# Shaping a minibinder against ribosomal protein bS6

The starting design is a helical minibinder of 91 residues. Its first helix lies across a sheet in the target, touching the target's Val9, Trp44, Tyr61 and Leu90, while its third helix meets the target loop around Ala50 and Tyr51. The target is small ribosomal subunit protein bS6, from Bacteria candidate phyla.

Target sequence: MCVKPYELVVLLHPDLEIDVDTPIAAVEKLIKGVGGTISKRDNWGKKRLAYPVRKQQFGIYIYFEVELDPQQIRPLEAALRITEEVMRFLIVNRVVEHRKPLDTPKQKEVTAAAEPAAEEGK

Starting design: GNYDYYERERRRRRMRILIYMFASMLKDVIDEKGKKAIKRKGKKGKKAKKLAKKEAKKFKKRMLKKIDELSEEELLKEAEEIYKKIEKILQ

Co-folded model of the target and the binder:
Amino acid sequence: MCVKPYELVVLLHPDLEIDVDTPIAAVEKLIKGVGGTISKRDNWGKKRLAYPVRKQQFGIYIYFEVELDPQQIRPLEAALRITEEVMRFLIVNRVVEHRKPLDTPKQKEVTAAAEPAAEEGK
Amino acid sequence: GNYDYYERERRRRRMRILIYMFASMLKDVIDEKGKKAIKRKGKKGKKAKKLAKKEAKKFKKRMLKKIDELSEEELLKEAEEIYKKIEKILQ
């Protein structure tokens, strides 16, 4: 099983603010149900939307960092799509940014070879 | 005062996700209203859908390019403006 890191954001109906833990648990169950693990969860709270979603001007954003098999993305999306508490969702690859060390000394670079031949065809 | 690099990275991550979310919502609007435009106008509707997609891509790129300077309030304003522009294109 090859797992890769993803970011998942769900937008919950604003009326669920009273008991947000229930829909969060439902989403977590879906993630785990496809073999995913959750490394981070962050409740961003209720936020104003730029335009209405399901006639709502606000939504509750819940952010997840998850690891799962890329082949399970479509099943997870299908499960989220039929989950009534979730107004919208977004799953994106989580690119681990390489941070340049502040004090890394510059290495002397060996003279590079000529660039490889140009890309051929389409 | 001291600046917290973790707070800046958390802010950038949130802004990036919000930009992606709004871009995704625009794509759904374009798909839905684009079908109607094609049904009403044929070729002209197809061109309008293509233009709307181009504008949505420009919006996404523009917001990401200035992500470190962009506030949530500015993002909301920009998203409202591009939404109205896209509706007009697909009208």
């Amino acid at each position: 099983m090859c797992v890769k890191p993803y970011e998942l954001v769900v937008l919950l109906h604003p009326d669920l603010e009273i008991d947000v833990d229930t829909p969060i648990a439902a989403v977590e169950k879906l993630i785990k149900g496809v073999g995913g693990t959750i490394s981070k969860r962050d409740n961003w709270g209720k936020k104003r939307l730029a335009y209405p979603v399901r006639k709502q001007q606000f939504g509750i954003y819940i952010y997840f960092e998850v690891e799962l098999d890329p082949q399970q993305i479509r099943p997870l999306e299908a499960a989220l799509r039929i989950t009534e508490e979730v107004m919208r969702f977004l799953i994106v690859n989580r690119v681990v940014e390489h941070r340049k060390p502040l004090d890394t000394p510059k290495q002397k670079e060996v003279t590079a070879a000529a660039e490889p031949a140009a890309e051929e065809g389409k | 005062g001291n600046y917290d690099y973790y707070e800046r990275e958390r802010r950038r991550r949130r802004m990036r996700i919000l930009i992606y979310m709004f871009a995704s919502m625009l794509k759904d609007v374009i798909d839905e209203k684009g079908k109607k435009a094609i049904k009403r106008k044929g070729k002209k509707g197809k061109k309008a859908k293509k233009l709307a997609k181009k504008e949505a891509k420009k919006f996404k790129k523009r917001m990401l390019k200035k992500i470190d300077e962009l506030s949530e309030e500015e993002l909301l304003k920009e998203a409202e403006e591009i939404y109205k522009k896209i509706e007009k294109i697909l009208q």

All structures and outcomes here come from computation, not from experiment. Each candidate carries two substitutions in the binder and is compared with the current lead, initially the starting design.

## 1. Met21Phe and Glu72His

Q: What do Met21Phe in helix 1 and Glu72His in helix 3 do?

A: Predicted binding is essentially unchanged, and neither is kept. The phenylalanine ring gives up the target's Val9 but reaches its Leu11, Arg88 and Phe89. Histidine still touches target Lys47, without glutamate's salt bridge. Gains and losses may cancel.

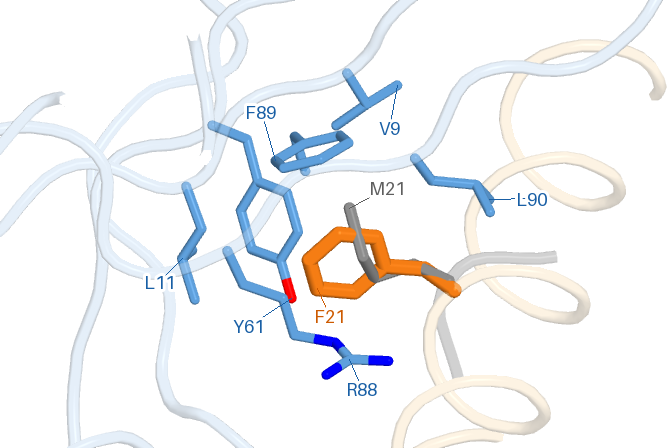
Met21Phe near target Val9, Leu11, Arg88 and Phe89, with the old side chain gray, the new one orange and target residues blue. Only one of the repeated predictions is pictured each time, with dashes for its possible hydrogen bonds; the text counts only contacts that most of the models share.

## 2. Ser24Asp and Asp28Glu

Q: How does helix 1 fare with Ser24Asp and Asp28Glu?

A: The prediction is about level, so the current lead stays. Position 24 trades a hydrogen bond to target Arg88 for a salt bridge, and position 28 keeps its own bridge to that arginine. A second acid may add little to a charge already paired.

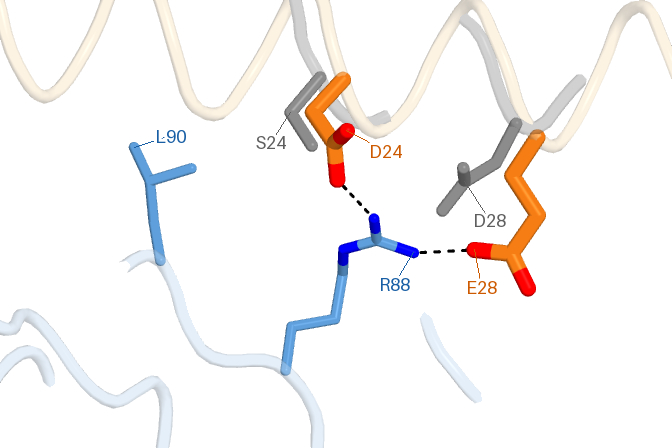
Ser24Asp and Asp28Glu with target Arg88 and Leu90.

## 3. Ile17Met and Glu80Gln

Q: What follows from Ile17Met in helix 1 and Glu80Gln in helix 3?

A: This candidate is predicted to bind better and becomes the current lead. Methionine keeps isoleucine's contacts with target Glu7, Val9 and Trp44 and adds Val92, so a longer, flexible chain may suit this patch. Glutamine rests against target Ala50 as glutamate did, minus the charge. Either could contribute.

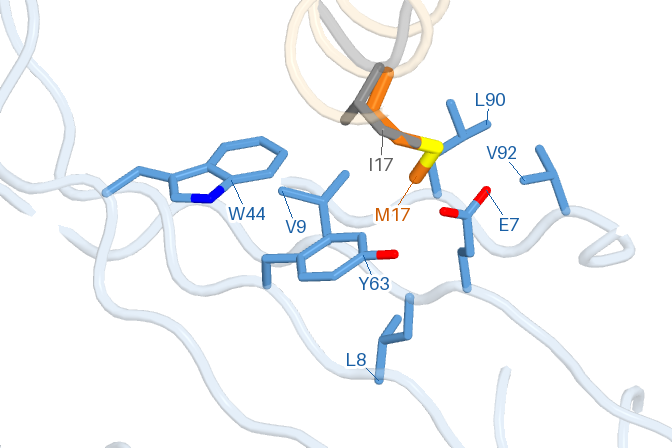
Ile17Met among target Glu7, Val9, Trp44 and Val92.

## 4. Ala79Pro and Gln80Leu

Q: How does helix 3 respond to Ala79Pro and Gln80Leu?

A: The result is expected to be a much weaker binder and is dropped. Proline presses closer to target Ala50, leucine nearly loses touch with it, and the binder moves on the target. Proline lacks the backbone hydrogen a helix needs, so distortion is plausible, though leucine may share the blame.

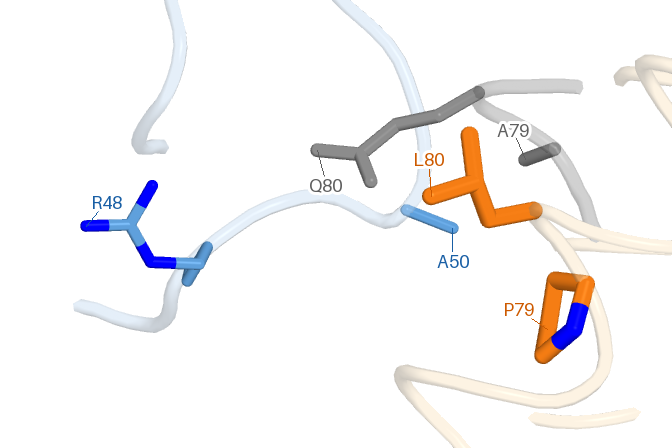
Ala79Pro and Gln80Leu beside target Arg48 and Ala50.

## 5. Tyr20Asp and Glu72Leu

Q: What about Tyr20Asp in helix 1 with Glu72Leu in helix 3?

A: Predicted binding is sharply reduced, and both are discarded. Tyrosine lay against target Leu90 and Val92, and glutamate paired with target Lys47. The candidate cannot be placed reliably, so its contacts are unknown. Since candidate 1 tolerated losing that salt bridge, putting a charge beside hydrophobic residues is the likelier culprit.

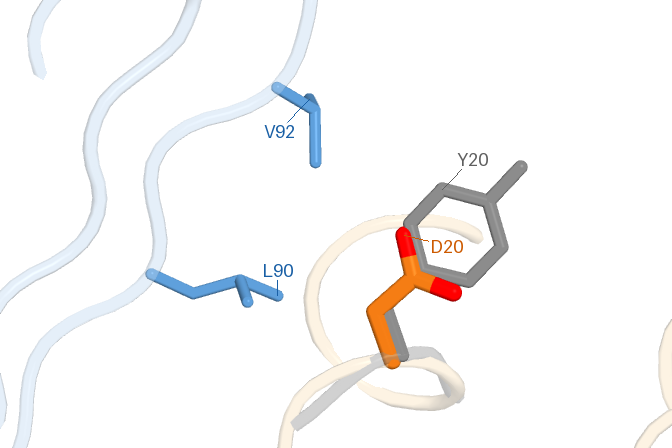
Tyr20Asp, laid onto the earlier design's pose, with target Leu90 and Val92.

## 6. Arg14Lys and Ala56Leu

Q: Do Arg14Lys in helix 1 and Ala56Leu in helix 2 make a difference?

A: The pair comes out ahead in the prediction and is carried forward. Lysine, like arginine, leans on target Trp44 near the positive Lys47, and position 56 has no lasting contact with the target. Elsewhere, the binder's Met21 regains target Tyr61 and its Met25 reaches target Leu49. The substituted residues' own contacts don't explain the gain.

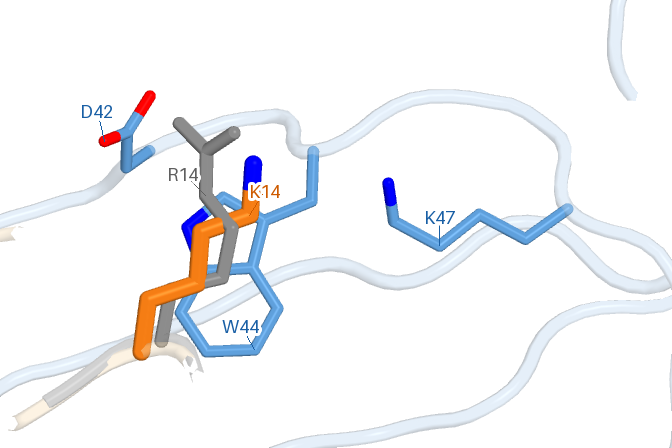
Arg14Lys with target Asp42, Trp44 and Lys47.

## 7. Lys14Glu and Tyr83Ala

Q: What happens with Lys14Glu in helix 1 and Tyr83Ala in helix 3?

A: They are predicted to diminish binding, and the current lead stands. Glutamate stays on target Trp44 but swaps one like-charged neighbor, target Lys47, for another, Asp42. Alanine only grazes target Tyr51, which the binder's Met25 also loses. Uncovering that ring probably contributes.

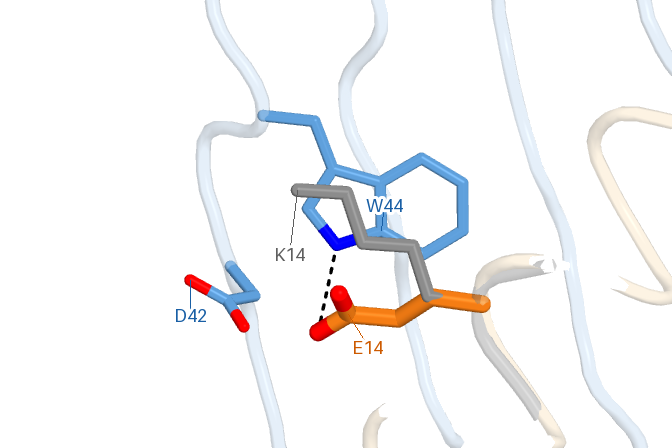
Lys14Glu with target Asp42 and Trp44, the old binder laid onto the new pose.

## 8. Arg10Glu and Phe22Lys

Q: Where do Arg10Glu and Phe22Lys, both in helix 1, take the design?

A: Predicted binding is improved, making this the current lead. Arginine sat near target Lys40, positive against positive, whereas glutamate forms a salt bridge with it. Position 22 gives up its contact with target Ala50 and merely brushes target Arg48 and Tyr61. The charge reversal is the more natural explanation, although it is not tested alone.

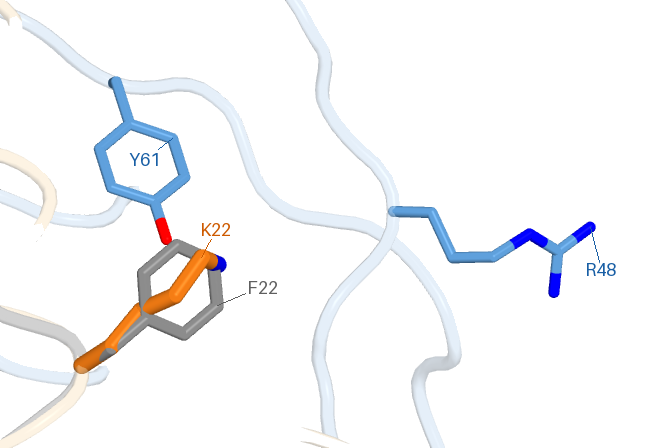
Phe22Lys with target Arg48 and Tyr61, the old binder laid onto the new pose.

## 9. Tyr83Phe and Lys88Arg

Q: What do Tyr83Phe and Lys88Arg in helix 3 bring?

A: Predicted binding holds steady, and neither is adopted. Phenylalanine meets target Tyr51 just as tyrosine did, suggesting that the hydroxyl is dispensable. The binder's position 88 makes no consistent contact either way.

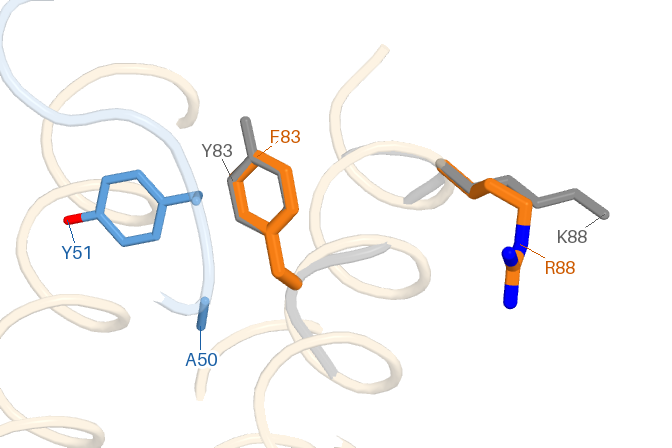
Tyr83Phe and Lys88Arg with target Ala50 and Tyr51, the old binder laid onto the new pose.

## 10. Met17Leu and Tyr83Gln

Q: How do Met17Leu in helix 1 and Tyr83Gln in helix 3 fare?

A: This candidate is predicted to bind far worse and is set aside. Leucine touches the same target residues as methionine, and glutamine still reaches target Tyr51. Yet the binder settles differently, and its Met25 loses both target Leu11 and a backbone hydrogen bond to Tyr51. Branching at 17 or the missing ring at 83 could be responsible.

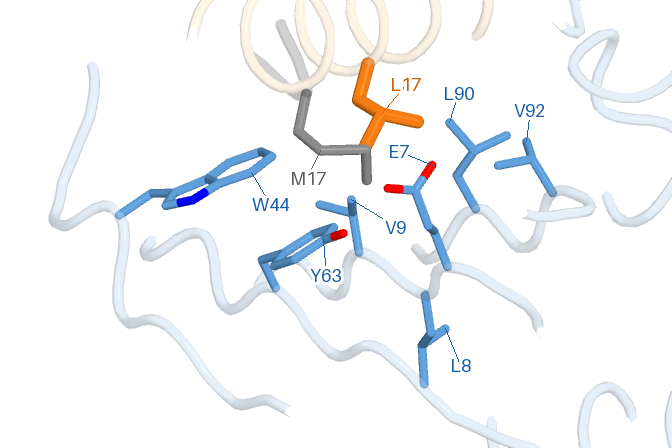
Met17Leu among target Glu7, Val9, Trp44, Tyr63 and Val92.

## 11. Leu64Met and Glu72Arg

Q: What is the effect of Leu64Met in helix 2 and Glu72Arg in helix 3?

A: The pair falls behind in the prediction and is not kept. Position 64 has no stable contact, while arginine replaces the salt bridge to target Lys47 with two positive charges side by side. Given the histidine in candidate 1, repulsion may cost more than simply losing the bridge.

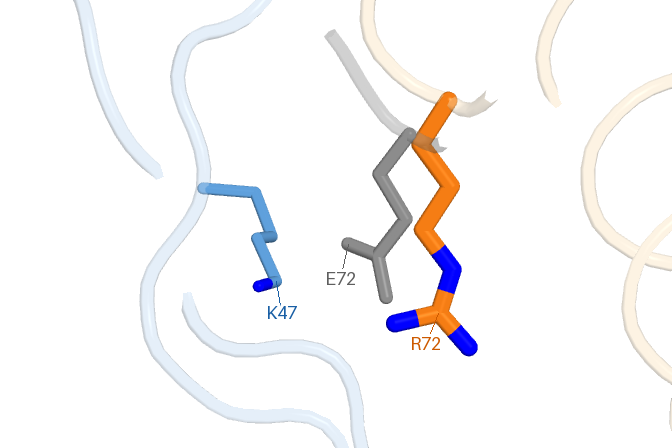
Glu72Arg beside target Lys47.

## 12. Lys14Arg and Asp68Glu

Q: What comes of Lys14Arg in helix 1 and Asp68Glu in helix 2?

A: Predicted binding is much the same, so the current lead remains. Although the binder repositions, arginine keeps lysine's neighbors, target Trp44 and Lys47, and position 68 stays out of regular contact. This weakens the case that lysine drove the gain in candidate 6.

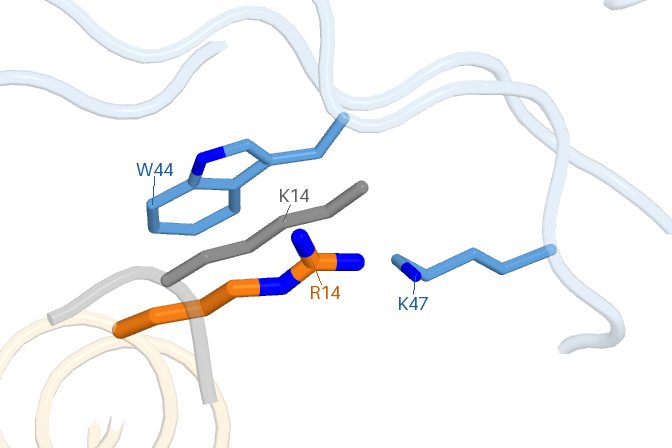
Lys14Arg with target Trp44 and Lys47.

## 13. Val29Ile and Lys66Leu

Q: Does anything change with Val29Ile in helix 1 and Lys66Leu in helix 2?

A: The prediction shows no clear difference, and both are left behind. Isoleucine sits against target Tyr51 as valine did, its extra carbon apparently adding little. Position 66 does not engage the target consistently.

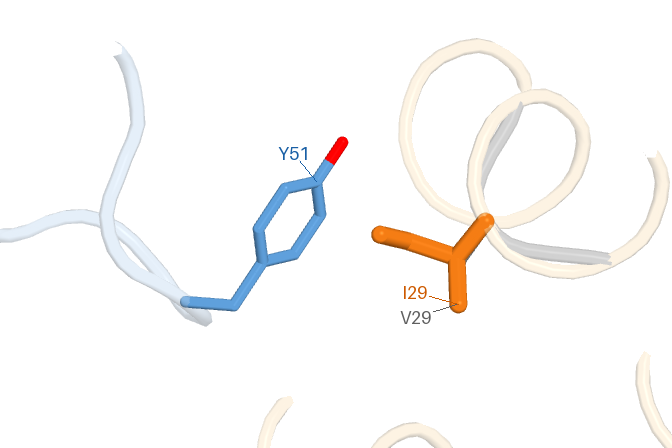
Val29Ile beside target Tyr51, the old binder laid onto the new pose.

## 14. Leu26Met and Lys65Leu

Q: And Leu26Met in helix 1 with Lys65Leu in helix 2?

A: Predicted binding is neither improved nor reduced, and the current lead is retained. Methionine turns a glancing touch on target Tyr51 into a fuller one, while the binder's position 65 finds no regular partner. Several binder residues already cover that tyrosine, perhaps leaving little to gain.

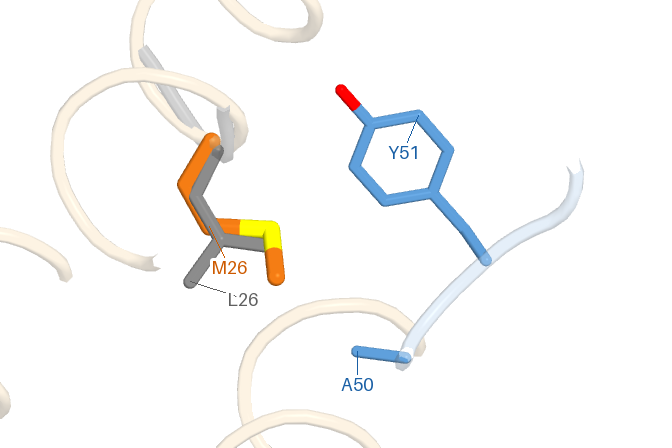
Leu26Met with target Ala50 and Tyr51, the old binder laid onto the new pose.

## 15. Lys22Arg and Leu76Ile

Q: What do Lys22Arg in helix 1 and Leu76Ile in helix 3 offer?

A: The candidate ties in the prediction and is not taken up. Arginine hydrogen-bonds to the backbone of target Arg48, and isoleucine adds target Leu49 to leucine's contacts with Arg48 and Ala50. Extra contacts need not mean stronger predicted binding.

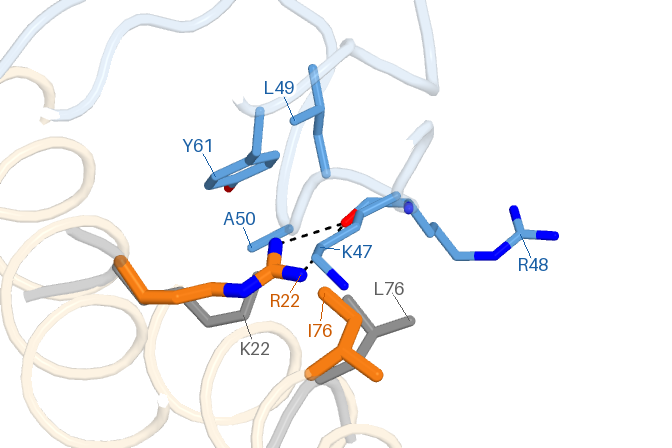
Lys22Arg and Leu76Ile with target Arg48, Leu49, Ala50 and Tyr61.

## 16. Leu76Val and Gln80Leu

Q: How does helix 3 take Leu76Val with Gln80Leu?

A: Predicted binding is greatly reduced, and neither is kept. The shorter valine holds target Ala50 but loses Arg48, while leucine at 80 touches Ala50 as glutamine did. Lost reach at 76 may matter, but Gln80Leu also appeared in candidate 4, making it suspect without isolating it.

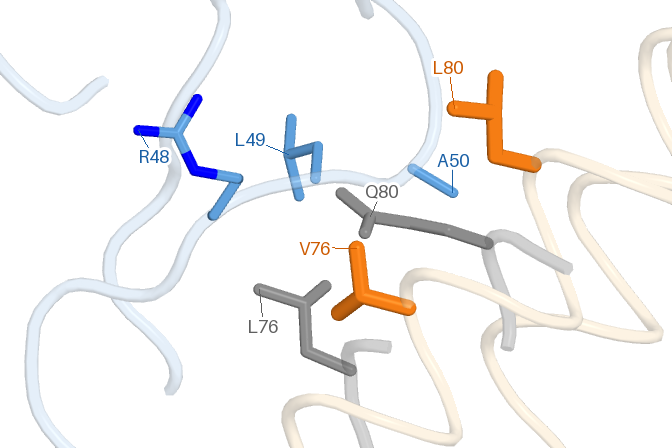
Leu76Val and Gln80Leu with target Arg48, Leu49 and Ala50.

## The resulting design

The best design is candidate 8, which carries Arg10Glu, Arg14Lys, Ile17Met, Phe22Lys, Ala56Leu and Glu80Gln. It is predicted to bind far better than the starting design, with a confidently modelled interface.

Final design: GNYDYYEREERRRKMRMLIYMKASMLKDVIDEKGKKAIKRKGKKGKKAKKLAKKELKKFKKRMLKKIDELSEEELLKEAQEIYKKIEKILQ

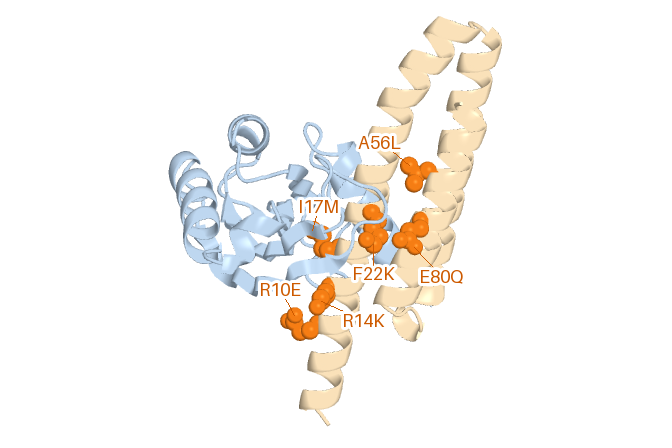
The whole final complex, with the target pale blue, the binder pale orange and side chains that differ from the start as orange spheres.

## What this target wants

The predictions favor a hydrophobic face on helix 1. The binder's Met17 spans target Val9, Trp44, Tyr63 and Val92, with Leu18 nearby on Trp44 and Tyr61. Its Met21 meets target Arg88 and Phe89, and its Met25 meets Leu11 and Tyr51. Tyrosine at 20 seems worth keeping, though it ends up against target Ala113 and Ala114.

On helix 3, they favor an aromatic ring at 83 against target Tyr51, leucine or isoleucine at 76, and glutamine at 80. Around this core, binder acids at 10, 28 and 72 pair with target Lys40, Arg88 and Lys47, while either lysine or arginine serves at 14.

The predictions argue against aspartate at 20, arginine at 72, valine at 76, proline at 79, leucine at 80, and losing the ring at 83, and they counsel caution with glutamate at 14 and leucine at 17 or 72. Because every substitution came with a partner, these preferences remain inferences.